# Design review: a minibinder for a Haloarchaeobius DUF7344 protein

The target is a DUF7344 domain-containing protein from Haloarchaeobius.

Target sequence: MPRDRSDARADDAGGETTAAGLADDQLYRGLAATERRRVLYALLTVGPATAQQLATVLAGWQAGDSGRLVTAEQREELLTELVHVHLPLLDETGLVVRERPSSDIEIGPLDPRVRQLVRDSIAAEAAEE

Starting binder sequence: MIKKLKKELEEELKKENKDYDKIQEIMNKLFEEFKETGGLTEAIKSILDAVDKYENDEGKELTDDELNLIYIFIGFLFKAQ

Predicted structure:
């Protein structure tokens, strides 16, 4: 018996497959670390980037925050955390996309309100200074 | 102009005895060029691309001093947003 192909299009096509919304619990898993919010903001700002480039951004951000030098070893630690912890979680939650683990990382399909939430979280960080 | 400045940064990063004042000058010019033409985004990406290309092509990381010059500039650019 052929399946009813119209069901997959008609009712659940509310766009759930294309954008993370504010009611999505997975969003808040993704946002629950400063580093991950900064990664998302970086991707919204500069577009696709490699993990190494994102580590450089996080290192520069950390240096700017603390006024302290960041060593090559510290950048390597940031890269390790990105590759093994943050990027897999951001990928799992749909907040970033990549074709392969070694590919450029891109911002995922985010509801405009989620995009604004990310920007607001960064603005709140700057205000805490 | 942006292609030229990106190439100049790449060339300066390759030098064994790097001129940090010149690197800073190139990054400042990238900042001013993108500010005038409407994109801190492209300035940041140009700096990131130049660092990535150097490390990939040379098979070695920049020194701590070189990286921290670039890190401070990147931090400034994101804070200027």
């Amino acid at each position: 018996m052929p399946r009813d192909r119209s069901d997959a299009r008609a009712d659940d096509a509310g766009g759930e497959t294309t954008a993370a919304g504010l009611a999505d619990d997975q969003l808040y898993r993704g946002l629950a670390a400063t580093e991950r919010r900064r990664v998302l903001y970086a991707l919204l700002t500069v577009g696709p980037a490699t993990a190494q480039q994102l580590a450089t951004v996080l290192a520069g951000w950390q240096a700017g925050d603390s006024g302290r030098l960041v060593t090559a070893e510290q950048r390597e630690e940031l890269l390790t955390e990105l590759v093994h912890v943050h990027l897999p979680l951001l990928d799992e939650t749909g907040l970033v996309v990549r074709e392969r683990p070694s590919s450029d990382i891109e911002i995922g399909p985010l509801d405009p309100r989620v995009r604004q939430l990310v920007r607001d979280s960064i603005a709140a960080e700057a205000a805490e200074e | 102009m942006i292609k030229k400045l990106k190439k100049e940064l790449e060339e300066e990063l390759k030098k064994e005895n790097k001129d940090y004042d010149k690197i800073q000058e190139i990054m400042n010019k990238l900042f001013e060029e993108f500010k005038e033409t409407g994109g801190l985004t492209e300035a940041i990406k140009s700096i990131l691309d130049a660092v990535d290309k150097y490390e990939n092509d040379e098979g070695k990381e920049l020194t701590d001093d070189e990286l921290n010059l670039i890190y401070i500039f990147i931090g400034f650019l994101f804070k200027a947003q």

All structures here are computed, so every effect on binding is a prediction, not a measurement.

## The salt bridge at binder Glu55

The first variant puts alanine in place of the binder's Glu55, and predicted binding is weaker than for the starting design. Glu55, on helix 3, forms a salt bridge with the target's Arg75, which alanine cannot do. The model finds no reliable placement for the mutated binder, suggesting that this charge pair helps position it. Glu55 stays.

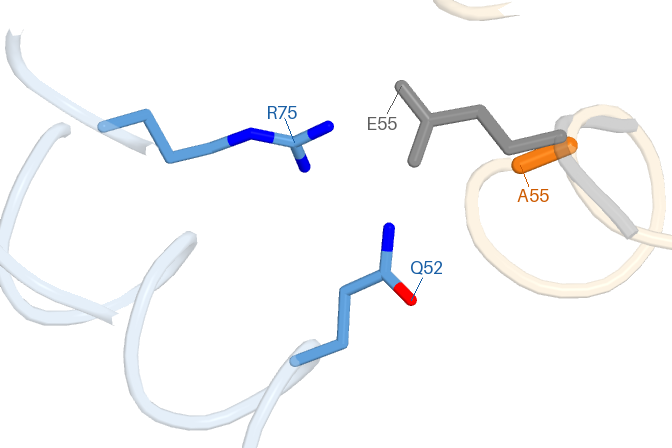
Alanine (orange) in place of binder Glu55 (gray) is overlaid on the earlier design's pose, with target Gln52 and Arg75 in blue. In every panel, a dashed line is a polar contact in that particular model; the description keeps to bonds found in a majority of the models.

## The contact face of helix 4

Asparagine in place of Ile74, together with leucine in place of Phe78, scores below the starting design. Both binder residues lie on helix 4: Ile74 rests against target Val57, while Phe78 reaches target Tyr41, Ala42, Thr45, Val57 and Trp61. The variant has no dependable modeled pose and is dropped. A polar amide may suit this largely nonpolar patch poorly, but the two mutations cannot be judged separately.

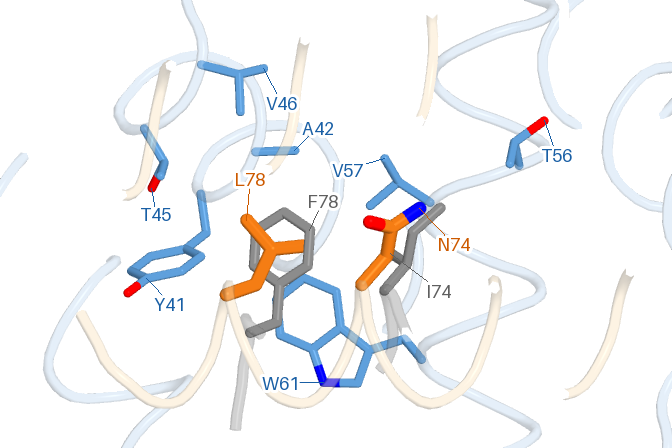
Asparagine in place of binder Ile74 and leucine in place of Phe78 appear with target Tyr41, Ala42, Thr45, Val57 and Trp61.

With valine in place of Lys45 and aspartate in place of Tyr71, the binder is less likely to bind, by the model. Lys45, on helix 3, hydrogen-bonds to the backbone of target Pro48. Tyr71, on helix 4, lies across target Thr56, Ala59, Gly60, Val70 and Arg75. The new complex is too uncertain to show what replaces these contacts, and neither mutation is kept.

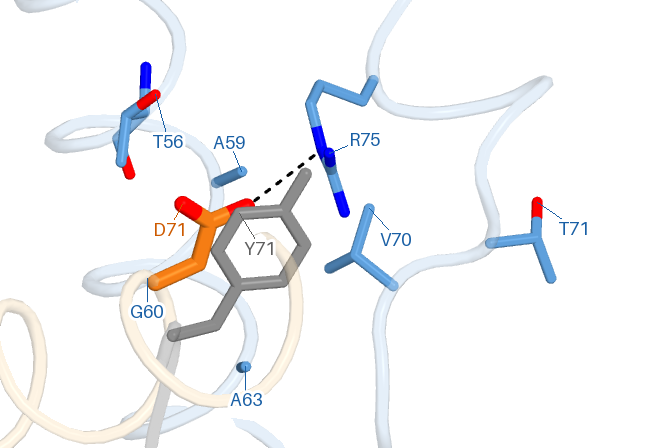
Aspartate in place of binder Tyr71 is shown with target Thr56, Ala59, Gly60, Val70 and Arg75.

Glutamine in place of binder Tyr71 leaves predicted binding about the same. It keeps the ring's contacts with target Ala59 and Gly60 and makes a hydrogen bond to the backbone of target Val70, while binder Leu67 gains contact with target Arg75. These gains may offset the smaller surface covered. The starting design remains the best so far.

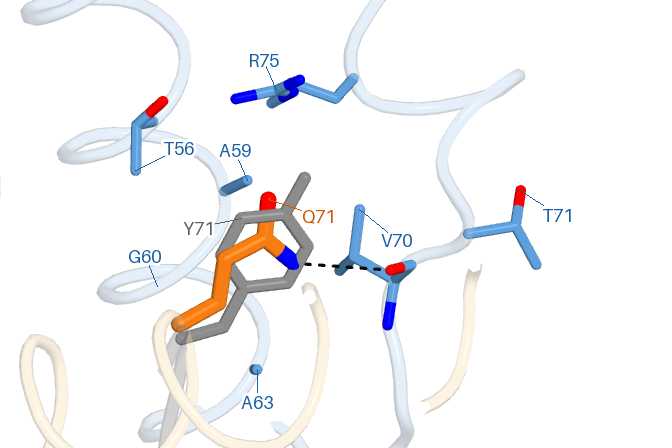
Glutamine in place of binder Tyr71 is shown with target Thr56, Ala59, Gly60, Val70 and Arg75.

Aspartate in place of binder Tyr71, this time alone, has a negative predicted effect and is set aside. The model again cannot settle on a pose, so aspartate is enough to cause trouble without a mutation at Lys45. Since glutamine is tolerated, losing the ring is unlikely to be the whole cause. More probably, a short, charged side chain is costly to bury against target Ala59, Gly60 and Val70.

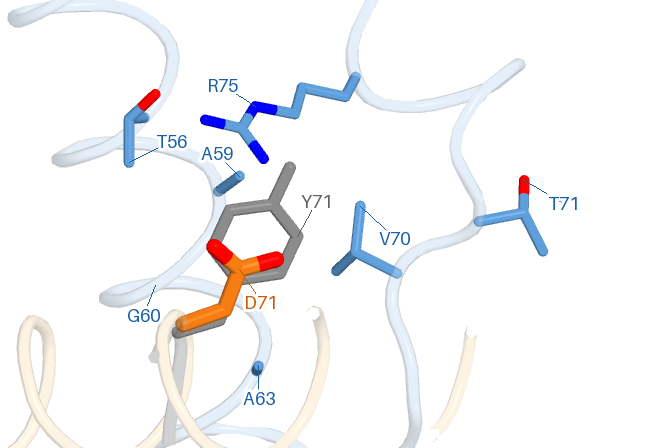
Aspartate in place of binder Tyr71 appears among target Thr56, Ala59, Gly60, Val70 and Arg75.

Histidine in place of Asn68 and leucine in place of Gln81 together make predicted binding stronger. Binder Asn68 touches target Leu69 and Val70 and hydrogen-bonds to the latter's backbone, whereas histidine keeps only the Leu69 contact. At the binder's C-terminus, Gln81 only grazes target Tyr41 and Thr45, while leucine settles against Thr45. Binder Leu67 also gains target Arg75, and binder Thr41 loses its hydrogen bond to target Thr45 and its contact with Val46. Better nonpolar packing at the terminus may outweigh the losses, though neither mutation can be credited alone. This becomes the best design so far.

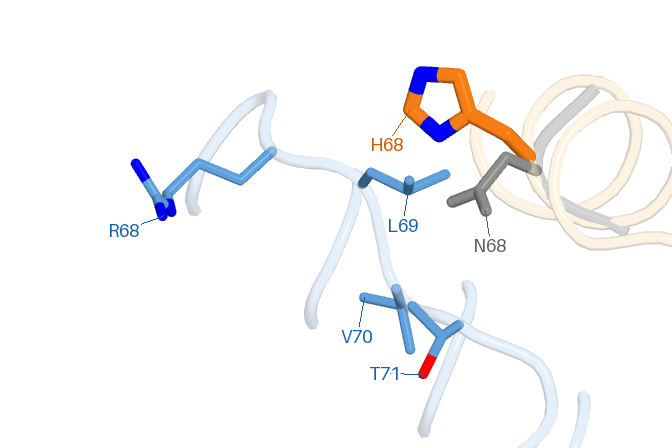
Histidine in place of binder Asn68 is shown beside target Arg68, Leu69, Val70 and Thr71.

Phenylalanine in place of binder Tyr71 scores far above that design and is carried forward. The ring still covers target Thr56, Ala59, Gly60, Val70 and Arg75, giving up the hydrogen bond that tyrosine makes to Arg75 in the preceding model. Elsewhere, binder Lys45 gains a hydrogen bond to target Gln53, and binder Leu81 reaches target Tyr41. One plausible reading is that burying the hydroxyl costs more than its hydrogen bond repays.

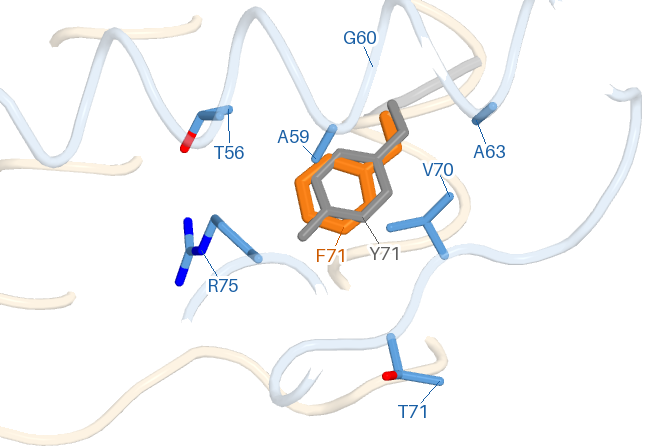
Phenylalanine in place of binder Tyr71 is shown with target Thr56, Ala59, Gly60, Val70 and Arg75.

## Helices 3 and 4 and their connecting loop

Glycine in place of binder Glu61 weakens predicted binding and is not kept. In the best design so far, this loop glutamate forms a salt bridge with target Arg75, although it also sits near the like charge of target Glu76. Glycine makes no lasting contact. The attraction seems to outweigh the repulsion, and glycine may also loosen the loop.

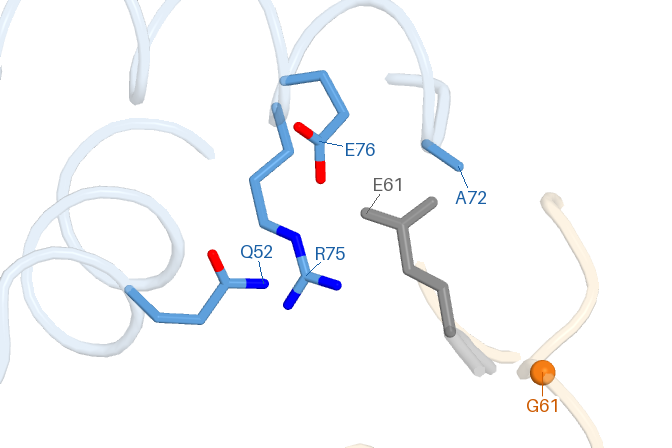
Glycine in place of binder Glu61 appears with target Gln52, Ala72, Arg75 and Glu76.

Isoleucine in place of binder Phe78 scores about level with the best design so far. The ring touches target Tyr41, Ala42, Val57 and Trp61, while isoleucine reaches only Trp61. Nonpolar contact with that tryptophan may be most of what the position needs. With no gain, Phe78 stays.

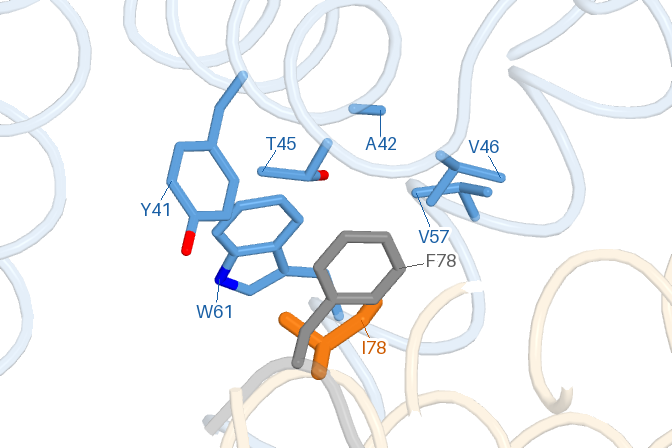
Isoleucine in place of binder Phe78 is shown with target Tyr41, Ala42, Val57 and Trp61.

The predicted effect of glycine in place of binder Asp52 is strongly negative. Aspartate leans on target Gln53 from helix 3, and glycine has no side chain to take over. The hydrogen bond from binder Lys45 to target Gln53 also goes, as does the salt bridge from binder Glu61 to target Arg75. Glycine favors helices poorly, so it may unsettle the surrounding structure. The variant is discarded.

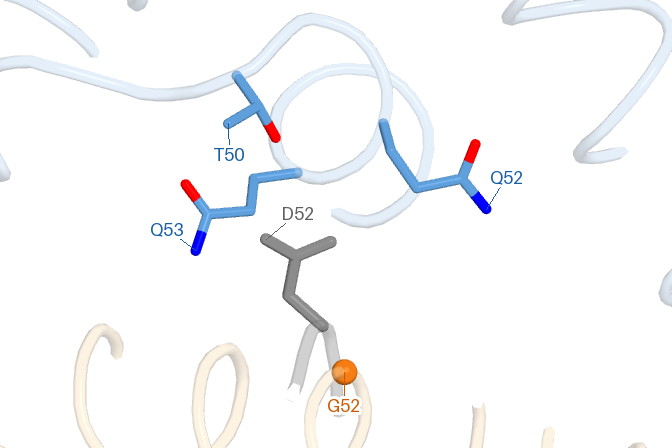
Glycine in place of binder Asp52 is shown with target Thr50, Gln52 and Gln53.

A variant with tryptophan in place of His68 and threonine in place of Gly75, both on binder helix 4, is far less likely to bind, by the model. Histidine touches only target Leu69, whereas tryptophan adds target Ala63, Gly67 and Arg68. Glycine merely brushes target Gly60 and Trp61, whereas threonine hydrogen-bonds to their backbones and meets target Gly64. However, binder Glu61, Ile74 and Phe78 lose target Arg75, Gly60 and Trp61, respectively. Added bulk at either site may shift the helix away from more useful contacts. Neither mutation is kept.

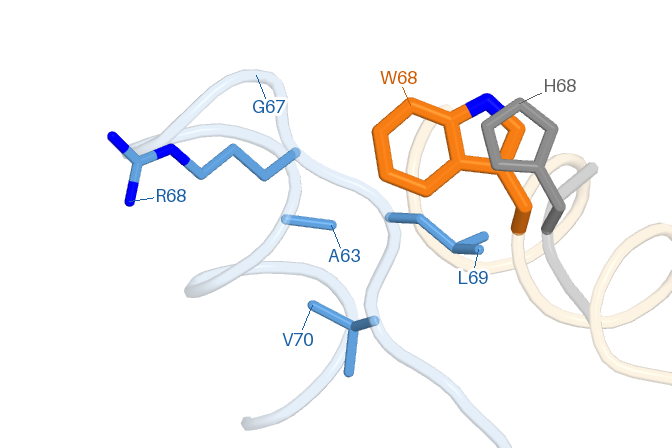
Tryptophan in place of binder His68 appears with target Ala63, Gly67, Arg68, Leu69 and Val70.

Predicted binding is stronger with serine in place of binder Thr41, which joins the best design so far. Threonine, on helix 3, rests against target Thr45 and Val46. Serine keeps the Val46 contact and hydrogen-bonds to the Thr45 backbone. Removing the methyl group may let the hydroxyl approach more comfortably.

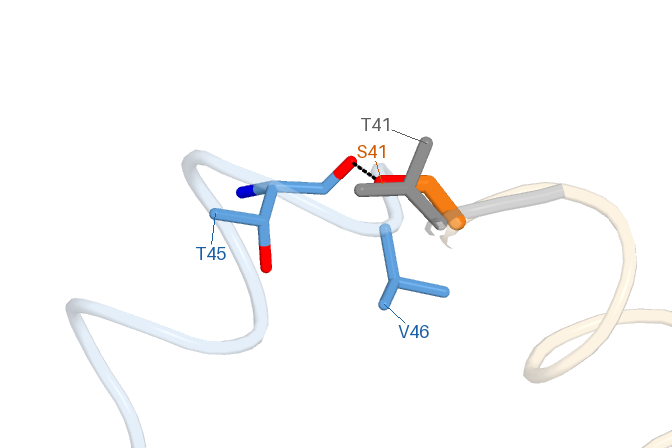
Serine in place of binder Thr41 is shown beside target Thr45 and Val46.

## The C-terminal patch and the scaffold behind the interface

Valine in place of binder Ile23 scores below the best design so far and is dropped. Neither side chain makes steady contact with the target from this helix 2 position, yet binder Glu61 and Leu67 both lose target Arg75. The smaller residue may alter the binder's internal packing, though the contacts do not establish this.

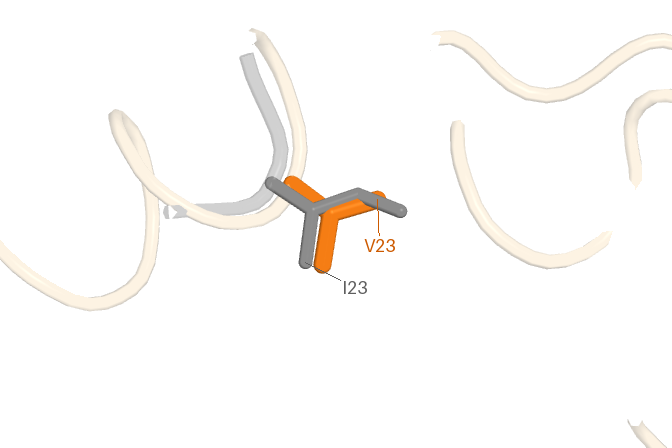
Valine in place of binder Ile23 is shown with no target residue close enough to draw.

Isoleucine in place of binder Phe78, now in the design carrying Ser41, again has a roughly neutral predicted effect. It keeps target Trp61 but gives up target Tyr41, Ala42, Val46 and Val57. Next door, binder Lys79 trades a hydrogen bond to the backbone of target Gly64 for salt bridges with target Asp65 and Glu129, which may compensate. Phe78 is retained.

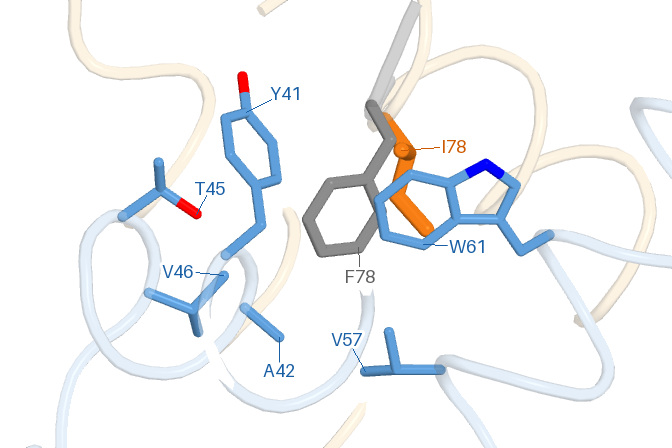
Isoleucine in place of binder Phe78 appears with target Tyr41, Ala42, Val46, Val57 and Trp61.

With glutamate in place of Lys6, on binder helix 1, predicted binding is weaker. Neither residue engages the target consistently. The salt bridge from binder Glu61 to target Arg75 disappears, but the contacts do not explain how the charge reversal would cause that. Lys6 stays.

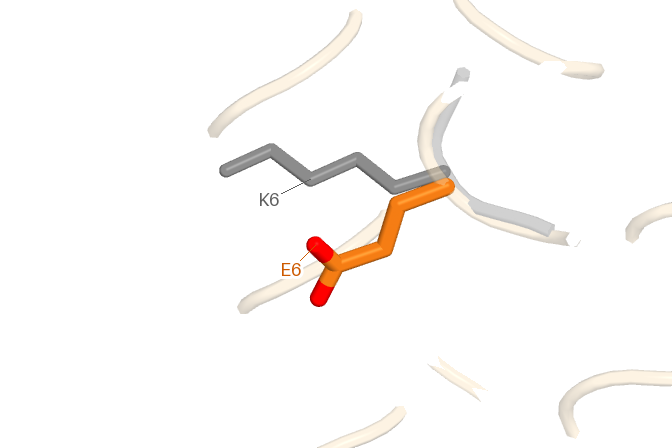
Glutamate in place of binder Lys6 is shown with no target residue nearby.

Alanine in place of Lys18, in a binder loop, has a negative predicted effect and is not carried forward. This position has no stable target contact before or after. Binder His68 gains a hydrogen bond to the backbone of target Val70, while binder Glu61 loses both its bridge to target Arg75 and its closeness to target Glu76. The link to position 18 is unclear.

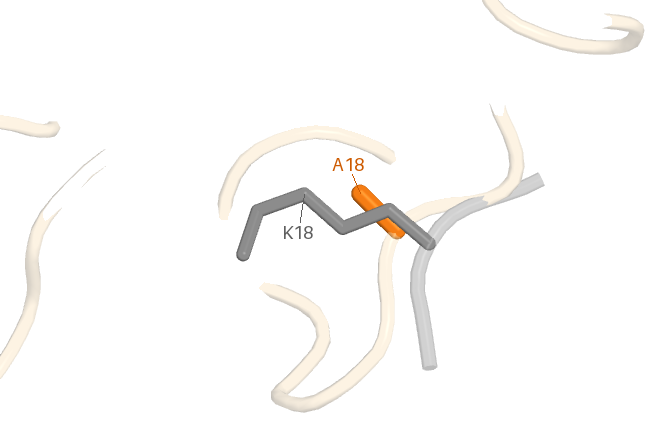
Alanine in place of binder Lys18 is shown with no target residue in range.

Phenylalanine in place of binder Leu81 scores far below the best design so far. Leucine fits against target Tyr41 and Thr45, but the ring only skims Tyr41. Binder Ser41 loses its hydrogen bond to target Thr45, and binder Glu61 its bridge to target Arg75. New contacts from binder Phe78 to target Thr45 and from binder Lys79 to target Asp65 do not make up the difference. Shape appears to matter here as well as hydrophobicity, and Leu81 stays.

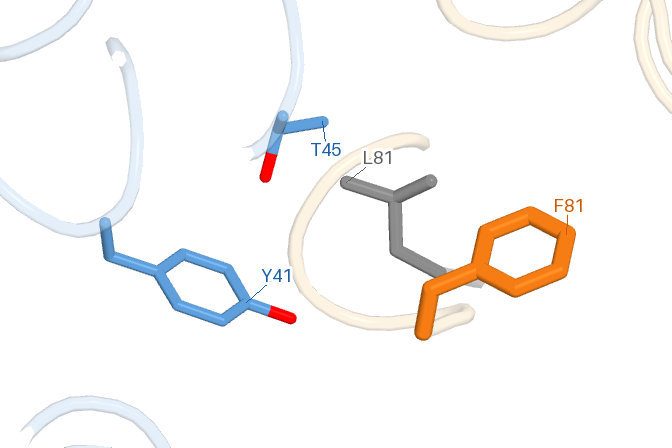
Phenylalanine in place of binder Leu81 is shown with target Tyr41 and Thr45.

## Along the two contact helices

Glutamine in place of Asp52, with methionine in place of Ile72, makes the binder more likely to bind, by the model. Glutamine preserves aspartate's contact with target Gln53 and also touches and hydrogen-bonds to target Thr50. On helix 4, methionine keeps isoleucine's contact with target Ala63 and extends to target Gly67. Both longer side chains reach a target loop, so either could account for the gain. The pair is carried forward.

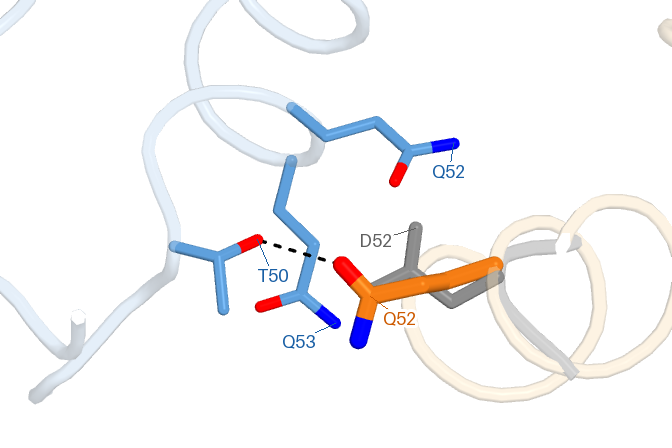
Glutamine in place of binder Asp52 appears with target Thr50, Gln52 and Gln53.

Alanine in place of Lys45, combined with isoleucine in place of Phe78, weakens predicted binding. Binder Lys45 lies against target Val46 and hydrogen-bonds to the backbone of target Pro48, while alanine scarcely reaches Val46. Isoleucine again reduces the ring's broad contact to target Trp61 alone, and binder Met72 loses target Gly67. Because isoleucine is neutral in earlier designs, losing the lysine is the likelier cause, though no variant isolates it. Neither mutation is kept.

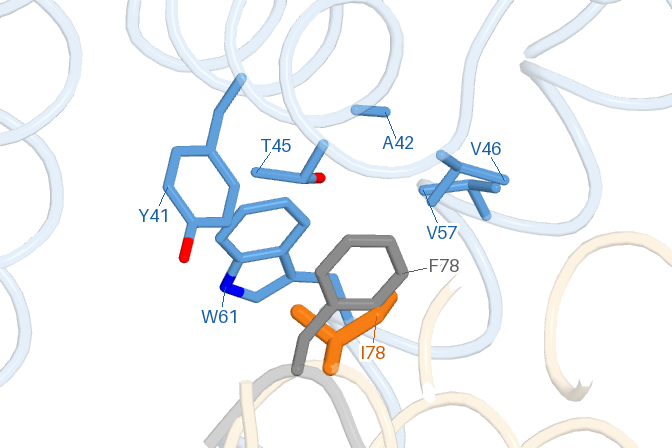
Isoleucine in place of binder Phe78 is shown among target Tyr41, Ala42, Val46, Val57 and Trp61.

## The whole interface

The best design overall carries Ser41, Gln52, His68, Phe71, Met72 and Leu81. It scores far above the starting design, and its interface is modeled with confidence.

Final binder sequence: MIKKLKKELEEELKKENKDYDKIQEIMNKLFEEFKETGGLSEAIKSILDAVQKYENDEGKELTDDELHLIFMFIGFLFKAL

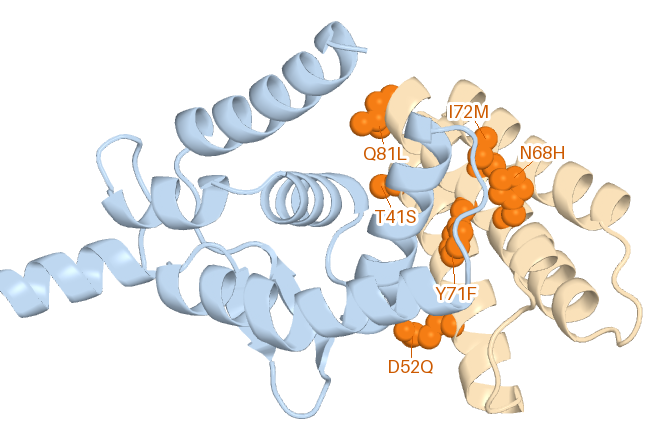
The final complex shows the target in pale blue and the binder in pale orange, with side chains that differ from the start as orange spheres.

The predictions favor a nonpolar center spread over two binder helices. The clearest preference is for phenylalanine at position 71, over target Ala59, Gly60 and Val70; tyrosine and glutamine are tolerated there, but aspartate is not. Binder position 78 accepts phenylalanine or isoleucine against target Trp61, and position 81 favors leucine over phenylalanine beside target Tyr41 and Thr45. Binder Ile44, Leu48, Leu67 and Ile74 complete this surface, though none is varied alone.

Around that center, the predictions favor a small serine at binder position 41 and glutamates at 55 and 61 facing target Arg75. Every variant that loses the Glu61 salt bridge scores lower, although that does not prove it the cause. Binder Lys45 appears worth keeping, while His68 with Leu81, and Gln52 with Met72, are supported as pairs.

The models disfavor glycine at binder positions 52 and 61, the combination of asparagine at 74 with leucine at 78, and added bulk at 68 and 75 together, even though that bulk creates new contacts. They also argue for care away from the interface, where the mutations tried at binder positions 6, 18 and 23 all weaken predicted binding.